Student: The target is a VOC domain-containing protein, with this sequence: MITALDHVQLAAPPGTEPLLRAFYGDVLQMAEIAKPAPLADTGGCWFAADGGRVRIYLGIEEGFRPTHKAHPGLAVSEIDEFATRLGELGALVVWDETLPPSRRFYTQDPVGNLLEFVESAPQS

The starting binder is a nanobody: QVQLQESGGGLVQAGGSLRLSCAASGRTGGIGIMGWFRQAPGKEREFVATIYRTFGVTYYTDSVKGRFTISRDNAKNTVYLQMNSLKPDDTAVYYCAARRHWFVDYSDSEYFDYWGQGTQVTVSS

Predicted structure:
């Protein structure tokens, strides 16, 4: 039985780890997590949020080209403030309001991976 | 919407140094990448250096690595190019360029939206 989404694997060009750390670590405020020792020399960097329940793994891929459609969707709180901050920092922000009451916007990380941010449901 | 103004060019002997500045004005929010390109007479414009404004991450063309340093002062909306150990082959018009959103093609002039007028750098032998 599948019980949860364990992680999402994304790819990036060689030598882009500084950009990935700045974006996922500093801009998205995710914690960088250690790669297992067998993978320590393979490049890339791994990130977690929400106490480890959200995991994004960035792997190095020679000849990487970002896709136009495949992407993770990430739930965020305070989506208006979040989107405004990202835009002011230099991120593309494209709102999709065609599916109310769902609120969402799309962006790209610095290496071109598409990301979707969706407004979290209110906490009970 | 964004205006770029270069300064700091001039004539210098080989082995010397220059520091170029590029001040951005207008709607500067959302600028993701700034950088420098150069064009020598009869040649195509070529990538020199870029900096991701928010991240501070930098990239250089191979021929300037170790000699040139790009940096930023976000409070002044300004980027700098410190050029050391200058060679006659560095002679060119240097252009400041900016792109509103970050993108993976940090070295391709086609993806930059805003350009300065250029500043001449001449390196005599």
């Amino acid at each position: 039985m599948i019980t949860a989404l364990d992680h999402v694997q994304l790819a990036a060009p060689p030598g882009t780890e500084p950009l990935l750390r700045a974006f996922y670590g500093d801009v998205l405020q995710m914690a960088e997590i250690a790669k297992p020792a067998p993978l320590a020399d393979t490049g890339g960097c791994w990130f977690a949020a929400d106490g480890g329940r959200v995991r994004i793994y960035l792997g190095i891929e020679e000849g990487f080209r970002p896709t136009h459609k495949a992407h993770p969707g990430l739930a965020v709180s305070e989506i208006d403030e979040f989107a405004t901050r990202l835009g002011e920092l230099g991120a593309l922000v494209v709102w999709d309001e065609t599916l109310p009451p769902s609120r969402r916007f799309y962006t790209q990380d610095p290496v071109g991976n598409l990301l979707e941010f969706v407004e979290s449901a209110p906490q009970s | 919407q964004v205006q770029l103004q270069e300064s700091g060019g001039g004539l210098v002997q080989a082995g010397g140094s220059l520091r170029l500045s590029c001040a951005a004005s207008g709607r500067t929010g959302g600028i993701g990448i700034m950088g420098w390109f150069r064009q020598a007479p009869g040649k195509e414009r070529e990538f020199v250096a870029t900096i991701y404004r928010t991240f501070g991450v930098t990239y250089y063309t191979d021929s300037v690595k170790g000699r040139f340093t790009i940096s930023r002062d976000n409070a002044k909306n300004t980027v700098y190019l410190q050029m050391n150990s200058l060679k006659p082959d560095d002679t060119a018009v240097y252009y400041c360029a900016a792109r509103r959103h970050w993108f993976v093609d940090y070295s391709d002039s086609e993806y930059f939206d805003y350009w300065g007028q250029g500043t001449q750098v001449t390196v005599s032998s």

How does it sit on the target?

Tutor: Every structure and effect on binding here is computed, with nothing measured. Numbering runs sequentially along each chain, not by an antibody scheme.

In CDR2, Phe55 lies against a hydrophobic patch of target Leu19, Ala22, Phe23, Val27 and Pro110. Binder Tyr52, Val57 and Tyr59 gather around that leucine. Binder Gly30 and Arg53 hydrogen-bond to the target backbone at Glu88, and binder Thr54 does so at Leu89. In CDR3, Trp102 nestles among target Phe23, Leu89, Gly90, Ala91 and Pro110, while binder His101 and Val104 make contacts on either side.

Student: Does G32A make this a better binder?

Tutor: No, it's predicted to be no different. Gly32 in CDR1 grazes target Gly90, and alanine rests against it more fully. The extra methyl seems tolerated without being useful, so the starting design remains our reference, the best so far.

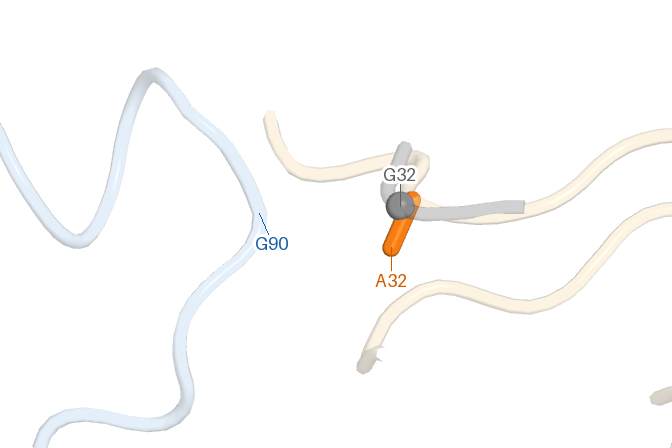
G32A beside target Gly90, with the old residue in gray, the new in orange and the target in blue. The close-ups each come from a single predicted structure, whose polar contacts are dashed; some don't hold up in repeat predictions, and the text doesn't count them.

Student: Hypothetically, would V104N make binding worse or better?

Tutor: Neither, by prediction. Binder Val104 touches target Val111 and shares a backbone hydrogen bond with target Pro110. The polar asparagine makes no lasting contact, which suggests this design depends little on those interactions. Valine stays.

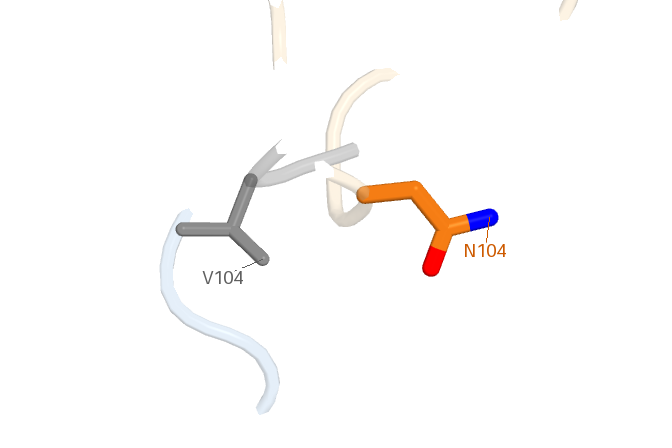
V104N with the old binder laid onto the new pose and no target residue close enough to draw.

Student: Give me a call on R53E/R100F: keep, cut, or indifferent?

Tutor: Cut; predicted binding worsens. Binder Arg53 bonds to the backbone of target Glu88, and binder Arg100 skims target Gly90. The variant cannot be placed reliably. A glutamate near target Glu88 could be repelled, but the bulky new phenylalanine could also be responsible.

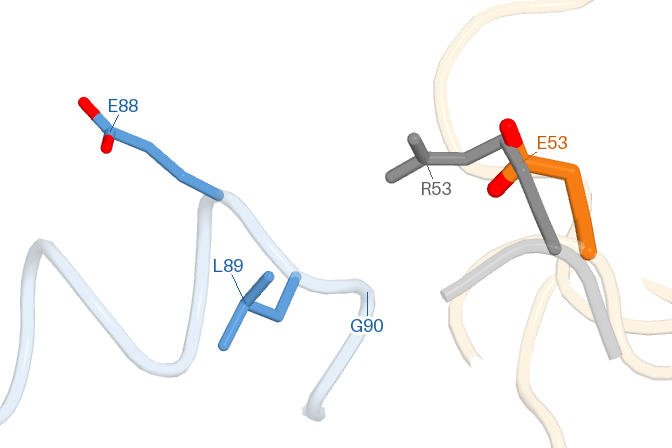
R53E with target Glu88, Leu89 and Gly90.

Student: Tell me whether G30I leaves binding better or worse than the reference.

Tutor: Worse, in the prediction. Binder Gly30 makes a backbone-to-backbone hydrogen bond with target Glu88, and with isoleucine no dependable arrangement emerges. A branched side chain may hinder the close approach or loop shape that glycine allows.

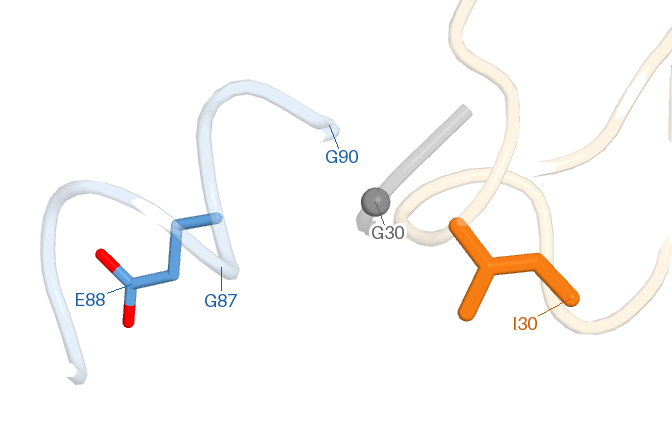
G30I with target Gly87, Glu88 and Gly90.

Student: Does F55W compromise recognition of the target?

Tutor: Yes, recognition is expected to suffer. Binder Phe55 fits against target Leu19, Ala22, Phe23, Val27 and Pro110, whereas tryptophan leaves the binder's position uncertain. Its double ring is plausibly too large for that patch.

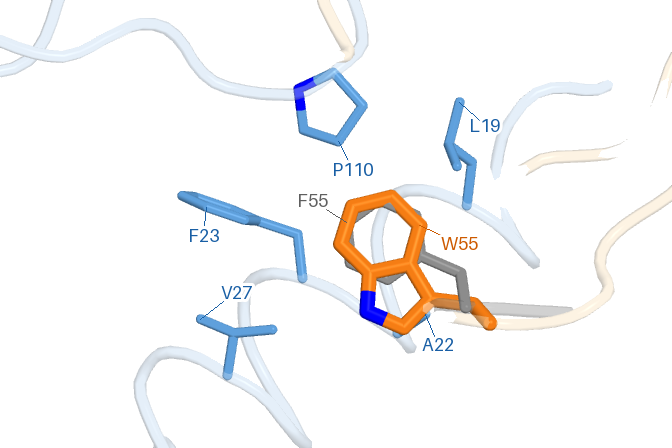
F55W with target Leu19, Ala22, Phe23, Val27 and Pro110.

Student: If the F55L variant were made, would it lose grip on the target?

Tutor: No, its predicted grip would tighten greatly, and it becomes the reference. Leucine keeps only target Ala22 and Pro110 from the ring's contacts. Binder Tyr59 gains a hydrogen bond to the backbone of target Gly15, and binder Trp102 trades its bond to the target backbone at Gln108 for one at Leu89. A smaller hydrophobic residue may let its neighbours settle better, even while touching less itself.

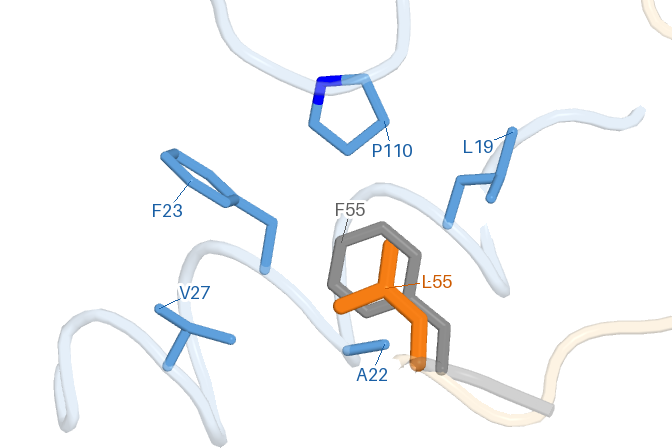
F55L with target Leu19, Ala22, Phe23, Val27 and Pro110.

Student: Does G32S/F103V make it a better binder?

Tutor: No, computed binding is about the same, so the reference stands. Binder Ser32 only brushes the target, as glycine does. Binder Phe103 grazes target Pro110, while valine there meets target Gln108 and Gly112. However, binder Val104 loses target Val111, so gains and losses may cancel.

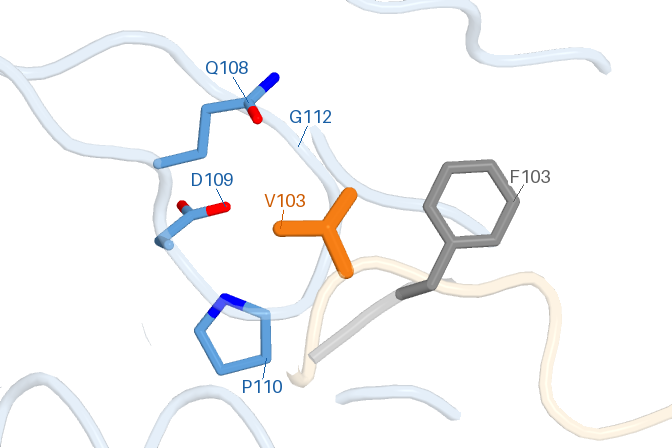
F103V with target Gln108, Asp109, Pro110 and Gly112.

Student: Would F103W, hypothetically, make binding worse or better?

Tutor: Better, by prediction, and this is the new reference. Where phenylalanine hardly reaches the target, tryptophan lies against its Pro66, Gln108 and Gly112. Binder His101 also gains contact with target Ala91, and binder Val104 with target Pro66. The broad indole probably helps by spanning to that proline, which valine at position 103 does not reach.

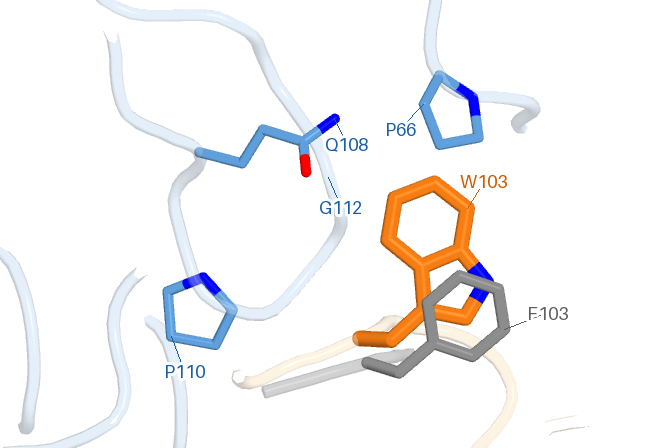
F103W with target Pro66, Gln108, Pro110 and Gly112.

Student: What's your call on L55V/Y59I: keep, cut, or indifferent?

Tutor: Cut; modelled binding worsens sharply. In the reference, Leu55 touches target Ala22 and Pro110, while binder Tyr59 covers target Leu19 and bonds to the target backbone at Gly15. The variant has no trustworthy placement. Both replacements are shorter and branch near the backbone, so they may fall short of the patch, but their effects cannot be separated.

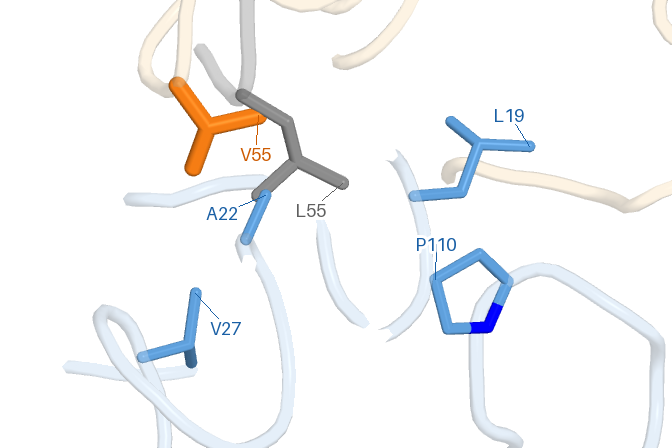
L55V with target Leu19, Ala22, Val27 and Pro110.

Student: Tell me whether I31V/Y59F binds better or worse than the reference.

Tutor: Better, as predicted, and both changes carry forward. Binder Phe59 stays on target Leu19 but lacks the hydroxyl that bonds to target Gly15, so that bond appears dispensable. Binder Val31, like isoleucine, only skirts the target near Gly90. Binder Tyr52 picks up target Pro110, and binder Val104 reaches target Phe64 while giving up its backbone bond to that proline. Neither change can take the credit alone.

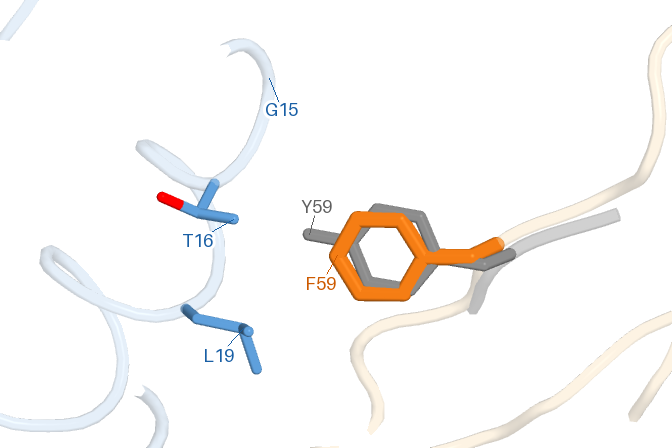
Y59F with target Gly15, Thr16 and Leu19.

Student: Does G32L compromise recognition?

Tutor: Yes, predicted recognition is badly compromised. Leucine presses on target Gly90, which binder Gly32 merely grazes. Binder Trp102 gains bonds to the target backbone at Gln108 and Asp109, but binder His101 loses target Ala91 and Leu92, and binder Tyr52 loses target Pro110. Since alanine and serine are tolerated in earlier variants, leucine's bulk may be pushing the loops out of place.

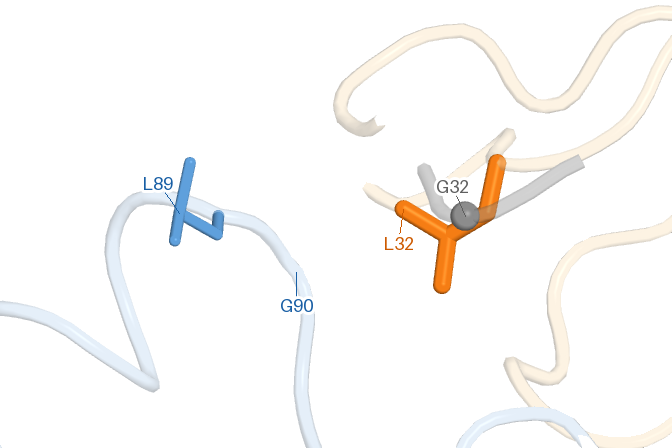
G32L with target Leu89 and Gly90.

Student: If the W102R variant were made, would it lose grip?

Tutor: Yes, its grip is expected to loosen drastically. Binder Trp102 lies among target Phe23, Leu89, Gly90, Ala91 and Pro110, with hydrogen bonds to the target backbone at Leu89 and Gly90. Arginine yields no convincing bound structure. A flexible, charged side chain is probably a poor substitute for a flat ring in such a nonpolar site.

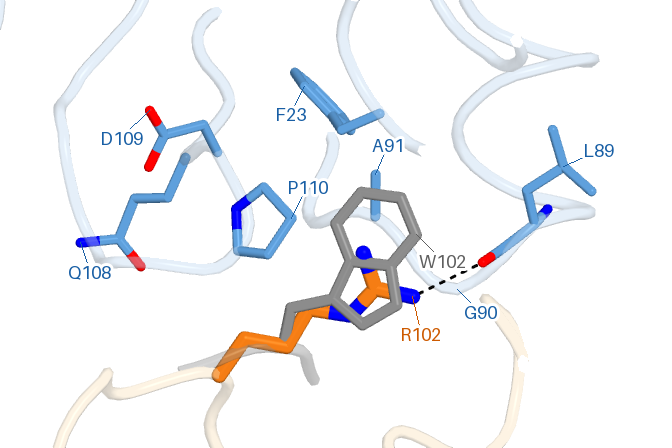
W102R with target Phe23, Leu89, Gly90, Ala91 and Pro110 among the residues drawn.

Student: Does V57T/W103M make this a better binder?

Tutor: No, a far worse one by prediction. Binder Val57 touches target Pro18 and Leu19, and the more polar threonine keeps only the leucine. Methionine gives up binder Trp103's hold on target Pro66, Gln108 and Gly112, just brushing target Pro110. Binder Val104 also loses target Phe64 and Pro66. Packing thins in both loops, and either change could be the main cause.

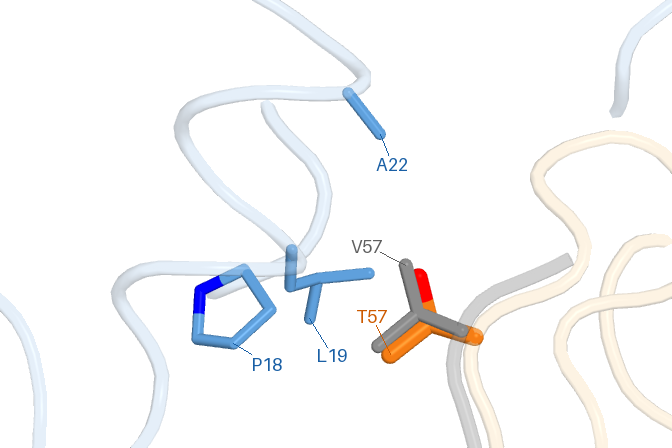
V57T with target Pro18, Leu19 and Ala22.

Student: Hypothetically, would Y111V in the binder make binding worse or better?

Tutor: Much worse, as computed. Binder Tyr111 only grazes target Arg65, and valine has no stable contact, which hardly explains so large a drop. Elsewhere, binder Tyr52 loses target Pro110 and binder Val104 loses target Pro13, so the tyrosine may support the loops' shape.

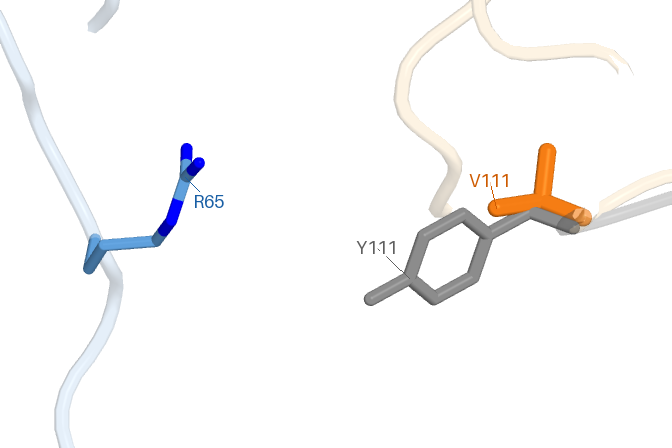
Y111V with target Arg65.

Student: Give me a call on V31I/D105M: keep, cut, or indifferent?

Tutor: Cut; predicted binding falls steeply. Binder Asp105 forms a salt bridge with target Arg65, which methionine replaces with glancing contacts around that arginine. Isoleucine at binder position 31 loses valine's faint touch on target Gly90. The missing charge pair is a plausible cause, though this variant also reverses part of an earlier improvement.

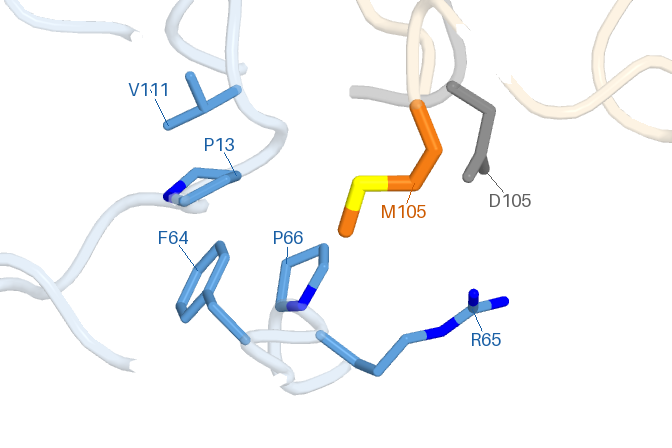
D105M with target Pro13, Phe64, Arg65, Pro66 and Val111.

Student: Tell me whether V31R leaves binding better or worse than the reference.

Tutor: Far worse, in the prediction. Binder Val31 scarcely meets target Gly90, while arginine lies against both it and target Glu88. Yet binder Tyr52 loses target Pro110, binder His101 loses target Ala91, and binder Trp102 shifts its bond on the target backbone from Leu89 to Gln108. Accommodating a long side chain at the edge may disturb the centre.

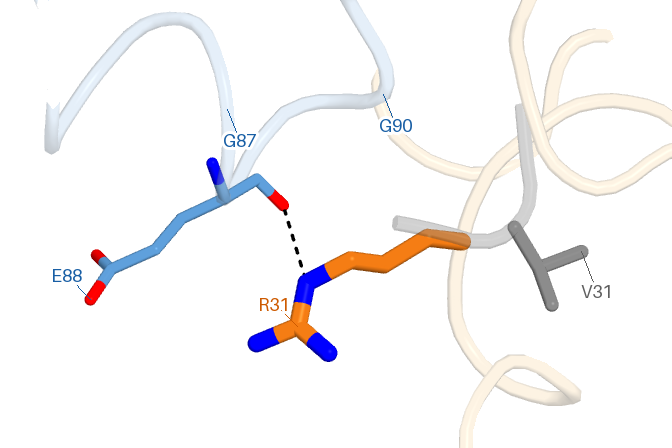
V31R with target Gly87, Glu88 and Gly90.

Student: Which design comes out best overall?

Tutor: The one carrying I31V/F55L/Y59F/F103W. It is predicted to bind far better than the start, with a confidently modelled interface. Its sequence is: QVQLQESGGGLVQAGGSLRLSCAASGRTGGVGIMGWFRQAPGKEREFVATIYRTLGVTFYTDSVKGRFTISRDNAKNTVYLQMNSLKPDDTAVYYCAARRHWWVDYSDSEYFDYWGQGTQVTVSS

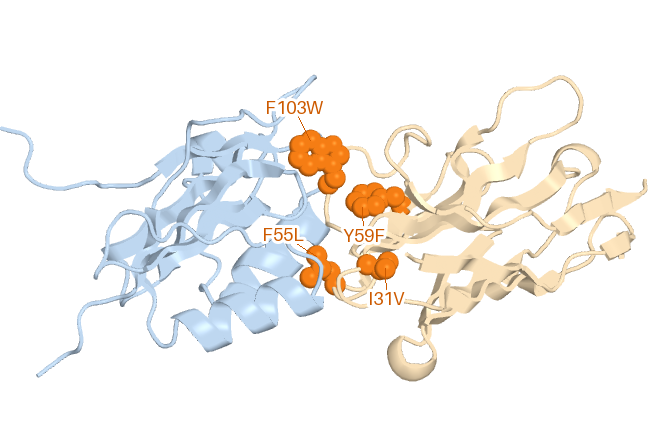
The whole final complex, with the target in pale blue, the binder in pale orange and side chains that differ from the start as orange spheres.

Student: What does this target want from a binder?

Tutor: The predictions favor hydrophobic side chains sized to each site. In CDR3, they favor Trp102 between target Phe23, Leu89 and Pro110, and binder Trp103 reaching target Pro66. Binder His101 and Val104 pack alongside, and binder Asp105 pairs with target Arg65. Binder Tyr111 is worth keeping despite its slight contact.

In CDR2, they favor leucine at 55 over either aromatic tried. Binder Tyr52, Val57 and Phe59 surround target Leu19, and binder Thr54 bonds to the target backbone at Leu89. In CDR1, they favor small residues: Gly30, Val31 and Gly32.

They disfavor bulk at those CDR1 positions, tryptophan at binder position 55 and arginine at 102. Less certainly, because the changes come in pairs, they also disfavor shortening binder positions 55 and 59 to valine and isoleucine, replacing its arginines at 53 and 100, thinning its packing at 57 and 103, or removing its negative charge at 105.